Designing a minibinder against ribosomal protein uS8c

The target is uS8c from the green algae Bryopsidales, a protein of the small subunit of the chloroplast ribosome. The site considered here combines strands, loops and the edge of a helix.

Target sequence: MTNDTISDVITRLRNASMLGVQTTTLPKTKSSQQILQILKQEGFIHDYKPLSVGSTKTLTGYQRSQPRPQPQFHVTFQPPRSSKPILTNLKRISRPGRRVYARQGEIPRVFGGLGIIILSTSCGMLTDKQAYQKGVGGEVVCSVW

The starting binder is a helical miniprotein of 79 residues: DNEIAALRADNIAEMIDLDRTDPEMRRLFRENDRAHERYERAKRDGRTSRREVRRLRRRWKRKLRKVARAFERKRRARQ

Predicted starting complex, target first:
Amino acid sequence: MTNDTISDVITRLRNASMLGVQTTTLPKTKSSQQILQILKQEGFIHDYKPLSVGSTKTLTGYQRSQPRPQPQFHVTFQPPRSSKPILTNLKRISRPGRRVYARQGEIPRVFGGLGIIILSTSCGMLTDKQAYQKGVGGEVVCSVW
Amino acid sequence: DNEIAALRADNIAEMIDLDRTDPEMRRLFRENDRAHERYERAKRDGRTSRREVRRLRRRWKRKLRKVARAFERKRRARQ
Repeated sequence: MTNDTISDVITRLRNASMLGVQTTTLPKTKSSQQILQILKQEGFIHDYKPLSVGSTKTLTGYQRSQPRPQPQFHVTFQPPRSSKPILTNLKRISRPGRRVYARQGEIPRVFGGLGIIILSTSCGMLTDKQAYQKGVGGEVVCSVW
Repeated sequence: DNEIAALRADNIAEMIDLDRTDPEMRRLFRENDRAHERYERAKRDGRTSRREVRRLRRRWKRKLRKVARAFERKRRARQ
């Protein structure tokens, strides 16, 4: 298995932001939910909502017995004139074959407050500030600034 | 700001290493973290004047530039 779900989420979000679209969709996974929660919490996106396959009912109201698409999130970006941060630099740091880890207390607040680092920890995905406050380290997943 | 260009995502692993191994870098990172936290707290508070928020932002930016310059110096010396 060579797929990197986190890299897919990051690439889709970066591409959508660069194109200036107001909304995008992402597969609903544990990873995408945790990343989106942090991005909303930090103000880099406006909102995200699960997109129910049942709520996408067409005008015909027709449901087939075929397998349905995977659940997705509907992501809304900040309006162009918002004072909130705009998602301009979203980069994957730790990758399969080149993992990057930080121990407790070794997380430099690296962009000096210009952005955040998201870590995968034993407590779940946390920002660098949250990981510091909880006294945990983890894998350095991505940076946002 | 070009003065902080050395603080790039590509350099995070090296920043972590220097924070671990270099007392000057660790001190500078910590000082910048404190200045940033003061600025962010004041910005969120709503009761802090806009002038004071700008003063705290300038202080944070000065600390950030110190970090960037020291990191670039030490990174180049290690190559």

On the target, the site includes the strand residues Val100 to Ala102, Ile117, Val140 and Ser143, a loop from Gly105 to Leu114, and the terminal Trp145. Every structure and outcome below is computed, so effects on binding are plausible estimates rather than measurements. Each mutant is compared with the parent sequence, meaning the best design so far.

Problem: What happens when p.Met15Ile and p.Ile16Gln are made together in the binder's second helix?

Solution: The mutant is predicted to bind worse, and the parent sequence stays. Neither design docks reliably, so contacts cannot explain the result. One edit adds branching near the backbone and the other makes a hydrophobic position polar, but their effects cannot be separated.

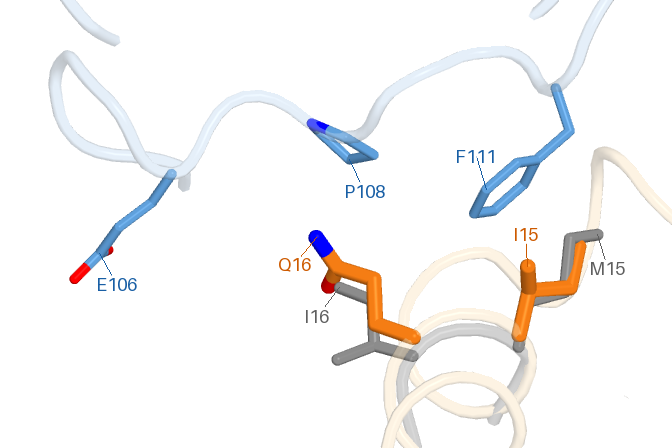
The edits p.Met15Ile and p.Ile16Gln near target Glu106, Pro108 and Phe111, with the old binder laid onto the new pose, old side chains gray, new ones orange and target residues blue. These views use one predicted model apiece and draw its polar contacts as dashes; the text follows the consensus of the predictions, so the two can differ.

Problem: How does p.Ile16Thr fare alongside p.Phe29Tyr in the third helix?

Solution: This mutant scores below the parent sequence and is dropped. Both edits put a hydroxyl on a hydrophobic position. The binder's placement remains uncertain, and either could be responsible.

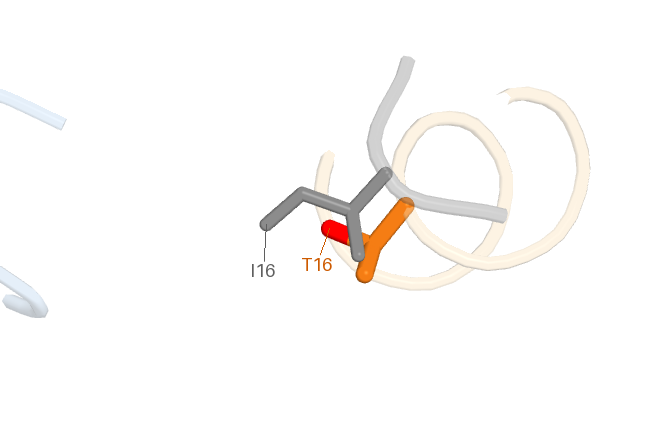
The edit p.Ile16Thr, with the old binder laid onto the new pose and no target residue close enough to draw.

Problem: What does p.Ile16Phe do alone?

Solution: Predicted binding is essentially unchanged, so Ile16 stays. The larger, aromatic side chain appears tolerated, though there is still no dependable binding arrangement to inspect.

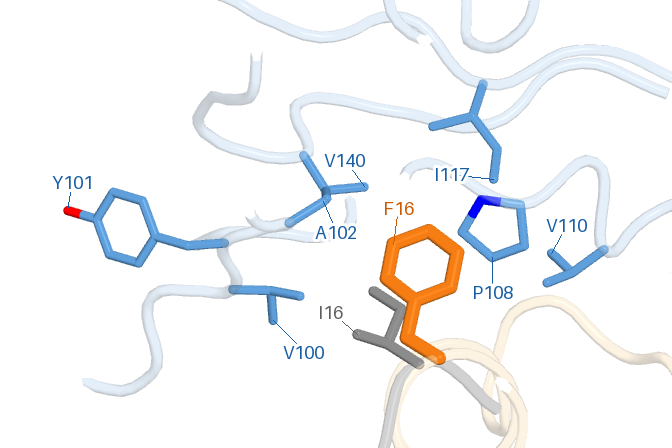
The edit p.Ile16Phe among target residues including Val100, Ala102, Pro108 and Val140.

Problem: And what about p.Ile16Val?

Solution: The mutant ranks worse and is set aside. Valine is just one carbon shorter than isoleucine. The substitutions at this position are consistent with a preference for a sizeable hydrophobic side chain, but without a trustworthy pose that inference is tentative.

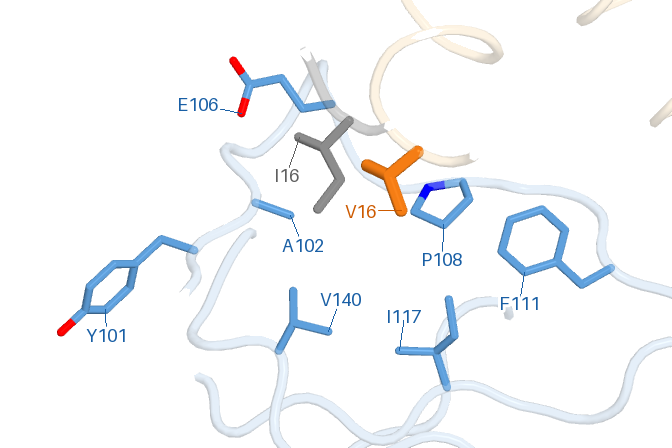
The edit p.Ile16Val among target residues including Ala102, Pro108, Ile117 and Val140.

Problem: What is the effect of p.Lys61Arg in the fourth helix?

Solution: It ranks about level with the parent sequence and is not kept. The positive charge is preserved, and the new arginine only grazes target Leu114, apparently too little to matter.

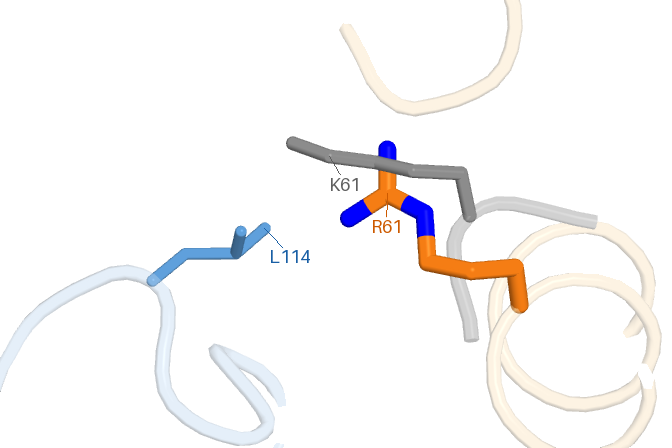
The edit p.Lys61Arg beside target Leu114.

Problem: How does the binder respond to p.Asn32His in the third helix?

Solution: The mutant scores about the same, and Asn32 remains. Both side chains are polar and can donate hydrogen bonds, but neither design settles convincingly on the target.

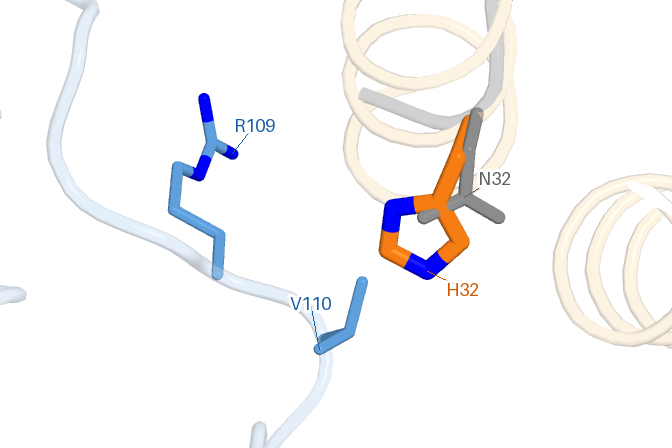
The edit p.Asn32His near target Arg109 and Val110, with the old binder laid onto the new pose.

Problem: What follows from p.Ala9Gly in the first helix?

Solution: The mutant is predicted to bind far better and becomes the parent sequence. The previously uncertain binder now has a defined position, with its Gly9 lightly touching target Ile93, Phe111, Ile117 and Ser143. Losing the methyl group may let the backbone approach more closely or bend differently, although such faint contacts do not explain so large a gain.

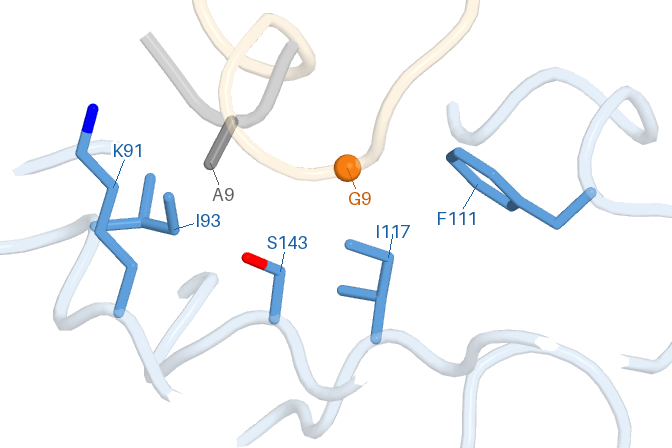
The edit p.Ala9Gly with target Lys91, Ile93, Phe111, Ile117 and Ser143.

Problem: Next door, what does p.Arg8Phe do?

Solution: It makes a better predicted binder and is carried forward. The arginine only brushed target Phe111 and Trp145, whereas the phenylalanine rests against target Val110. An uncharged ring probably suits this hydrophobic loop surface better.

The neighbors rearrange too. Binder Ala5 gains packing with target Phe111 and Trp145, and binder Ile16 with Val140. Meanwhile binder Leu7 leaves target Val110, and binder Ile12 leaves Ile107 and Pro108.

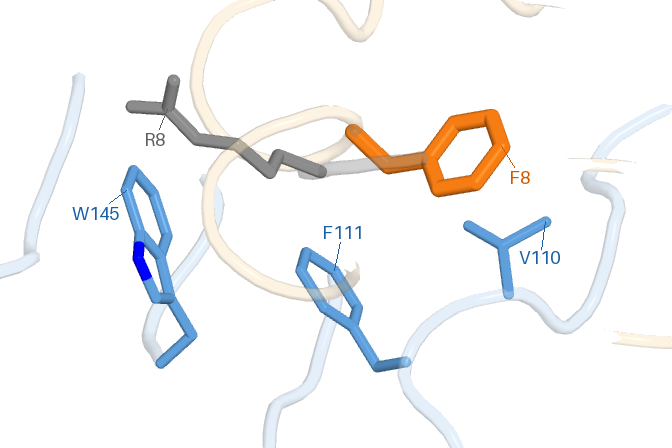
The edit p.Arg8Phe with target Val110, Phe111 and Trp145.

Problem: How does p.His36Tyr in the third helix compare?

Solution: The mutant scores above the parent sequence and replaces it. Histidine already lay against target Arg109; tyrosine keeps that contact and also reaches target Gly112. The longer aromatic side chain plausibly covers more of the loop, where glycine leaves the backbone exposed. Elsewhere, binder Ala6 takes over from Ala5 against target Trp145.

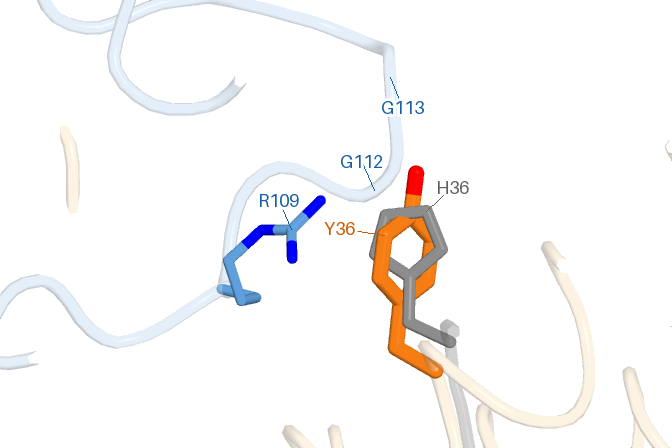
The edit p.His36Tyr with target Arg109, Gly112 and Gly113.

Problem: What happens with p.Arg20Leu in the second helix?

Solution: Predicted binding is far worse, so Arg20 stays. The arginine donates a hydrogen bond to the backbone of target Tyr101 and forms a salt bridge with target Glu106. Leucine can do neither and merely leans on Glu106.

The pose shifts: the first helix gains contacts with target Leu114 and Trp145, while binder Ala5, Met15 and Ile16 lose target Phe111, Pro108 and Val140, respectively. This suggests that the arginine anchors the binder's position.

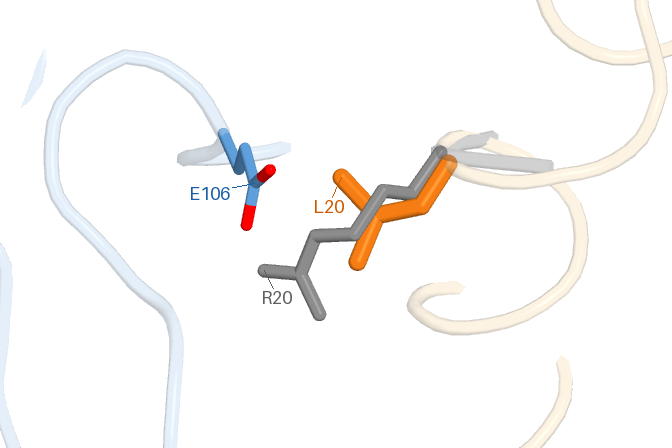
The edit p.Arg20Leu beside target Glu106, with the old binder laid onto the new pose.

Problem: Returning to the first helix, what does p.Gly9Phe do?

Solution: The mutant ranks about the same, and glycine is retained. Where glycine made only light contact, the ring packs against target Phe111, Gly115, Ser143 and Trp145. Binder Phe8 and Met15 also reach target Phe111, but Ala5 and Ile12 lose it, and binder Asp10 loses a backbone hydrogen bond to target Lys91.

Gains and losses may cancel. Since a large ring is tolerated, glycine's earlier advantage over alanine cannot be simply a matter of size.

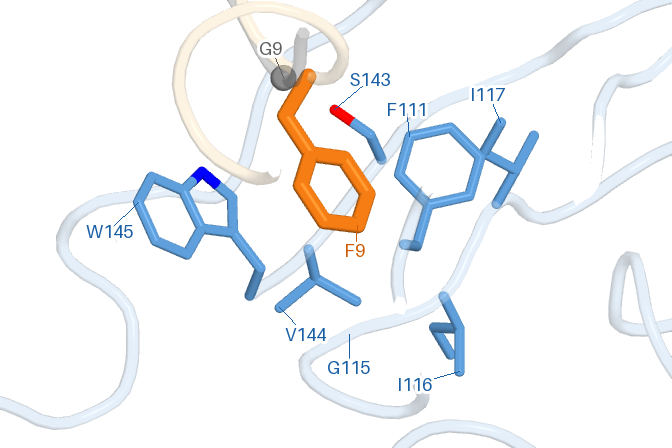
The edit p.Gly9Phe among target residues including Phe111, Gly115, Ser143 and Trp145.

Problem: What about p.Gly9Ile together with p.Arg44Asp in the third helix?

Solution: The pair gives a poorer predicted binder and is discarded. Isoleucine sits against target Phe111 and Trp145, and binder Asn2 and Ala5 reach Leu114. However, binder Ile12, Met15 and Ile16 lose target Phe111, Val110 and Val140, respectively. Position 44 has no lasting target contact with either side chain, but reversing its charge could still matter, so neither edit can be singled out.

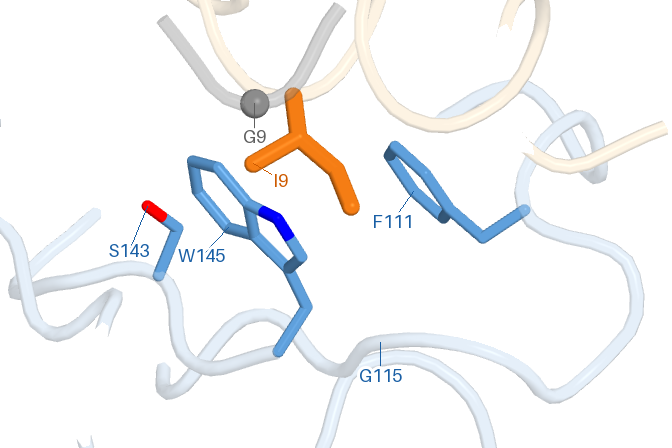
The edit p.Gly9Ile with target Phe111, Gly115, Ser143 and Trp145.

Problem: How do p.Ile12Val and p.Asp19Asn fare together in the second helix?

Solution: The mutant ranks better, and both edits enter the parent sequence. Valine keeps isoleucine's packing with target Ile93 and Ile117 but gives up Phe111. Asparagine keeps aspartate's contact with target Pro108 and adds a hydrogen bond to the backbone of target Glu106. Its amide can donate that bond, and it removes a negative charge near the glutamate.

Among other changes, binder Ile16 gains target Ala102, and binder Arg30 loses a hydrogen bond to the backbone of target Gly105. The asparagine chemistry is an appealing explanation, but the credit belongs to the pair.

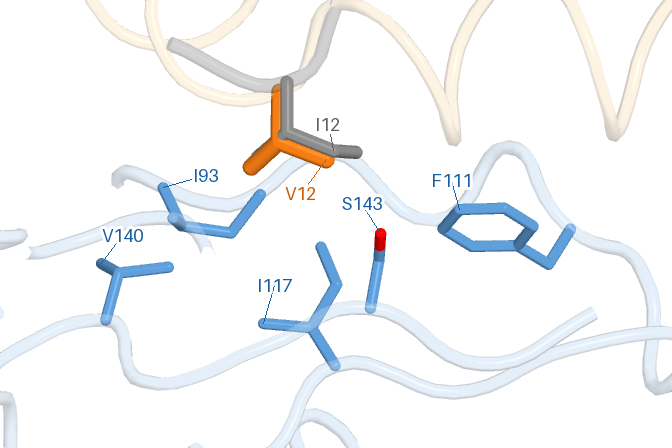
The edit p.Ile12Val with target Ile93, Phe111, Ile117, Val140 and Ser143.

Problem: What does p.Asn2Leu do at the start of the first helix?

Solution: Predicted binding hardly moves, so the edit is left out. Asparagine skims target Leu114, and leucine skims both Leu114 and Trp145, while binder Ile16 loses target Ala102. The position seems too peripheral for a hydrophobic side chain to add much.

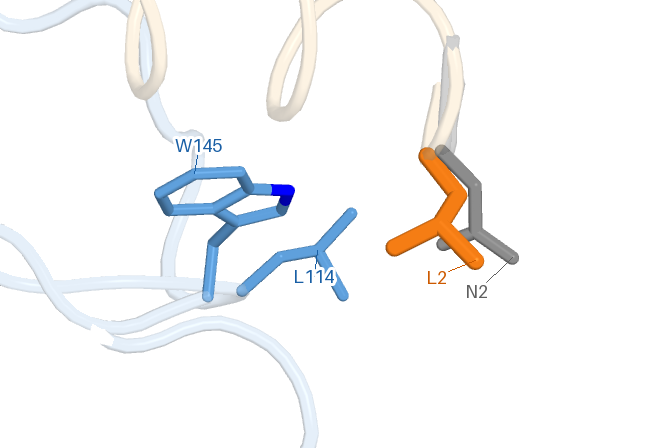
The edit p.Asn2Leu with target Leu114 and Trp145.

Problem: In the third helix, what is the effect of p.Asn32Ala?

Solution: The mutant is predicted to bind worse, and Asn32 stays. In the current parent sequence, it hydrogen bonds to the backbone of target Arg109; alanine offers only packing against target Val110. Binder Phe8 gains target Phe111 and Leu114, but binder Met15 loses Pro108 and Val110. A hydrogen-bonding side chain seems useful here, which also fits the neutral result for histidine, though that came before the binder had a settled pose.

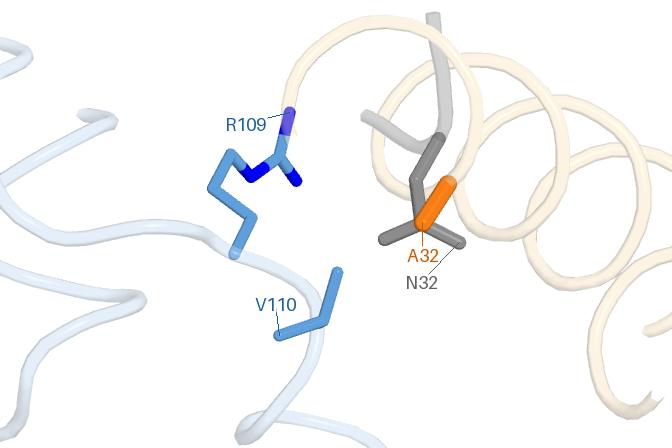
The edit p.Asn32Ala with target Arg109 and Val110.

Problem: How does p.Val12Pro in the second helix turn out?

Solution: It scores below the parent sequence and is not adopted. Valine contacts target Ile93 and Ile117, whereas proline keeps only Ile93, and binder Met15 loses target Val110. Proline's ring constrains the backbone and probably fills this hydrophobic patch less well than valine or isoleucine.

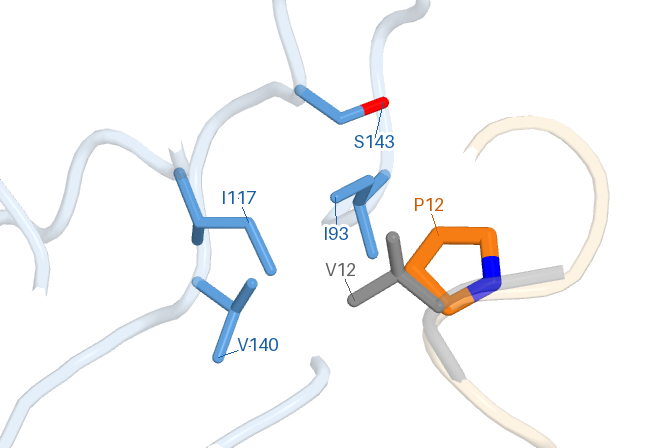
The edit p.Val12Pro with target Ile93, Ile117, Val140 and Ser143.

Problem: What comes of p.Leu64Phe in the fourth helix?

Solution: The mutant is a poorer predicted binder, so Leu64 remains. Both side chains pack against target Val110, and the contacts do not account for the difference.

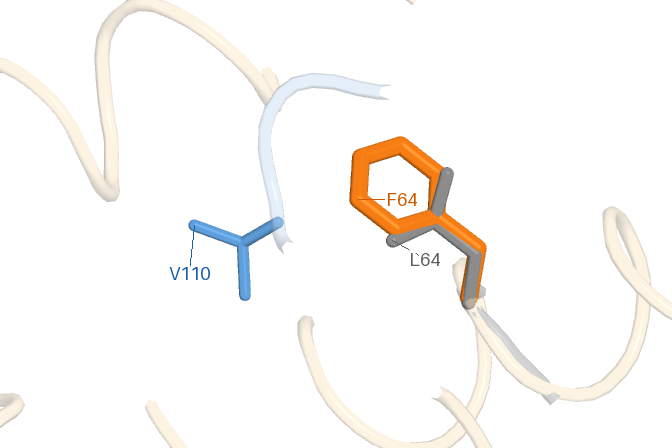
The edit p.Leu64Phe beside target Val110.

The best design overall carries p.Arg8Phe, p.Ala9Gly, p.Ile12Val, p.Asp19Asn and p.His36Tyr. It is predicted to bind far better than the starting binder, with a confidently modelled interface.

Final sequence: DNEIAALFGDNVAEMIDLNRTDPEMRRLFRENDRAYERYERAKRDGRTSRREVRRLRRRWKRKLRKVARAFERKRRARQ

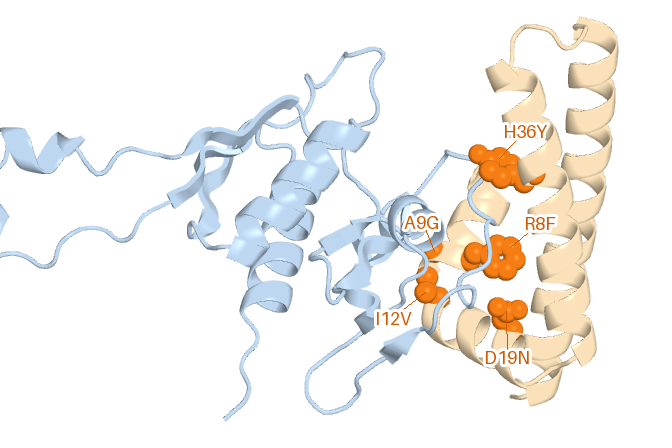
The whole final complex, with the target pale blue, the binder pale orange and the side chains that differ from the start as orange spheres.

For this target, the predictions favor hydrophobic cover over the loop and neighboring strands. Binder Phe8, Met15, Phe29 and Leu64 surround target Val110, while Tyr36 and Trp60 meet Gly112. Binder Val12 lies on target Ile93 and Ile117, and Ile16 on Ala102, Ile107 and Val140. In the first helix, binder Ala5, Ala6 and Asp10 pack against target Trp145, and the backbones of Gly9 and Asp10 hydrogen bond to target Ser143 and Lys91.

Around that core, the predictions favor polar side chains that pair with the target's backbone and charges. Binder Arg20 holds target Tyr101 and Glu106, Asn19 bonds to the backbone of Glu106, and Asn32 and Asp33 bond to that of Arg109. Binder Glu37 and Glu40 form salt bridges with target Arg109 and Lys129, though these acidic positions were never varied.

Above all, the predictions favor keeping arginine at binder position 20 and choosing glycine over alanine at 9, along with phenylalanine at 8 and tyrosine at 36. They argue against alanine at 32, proline at 12, phenylalanine at 64 and, more tentatively, a smaller side chain at 16.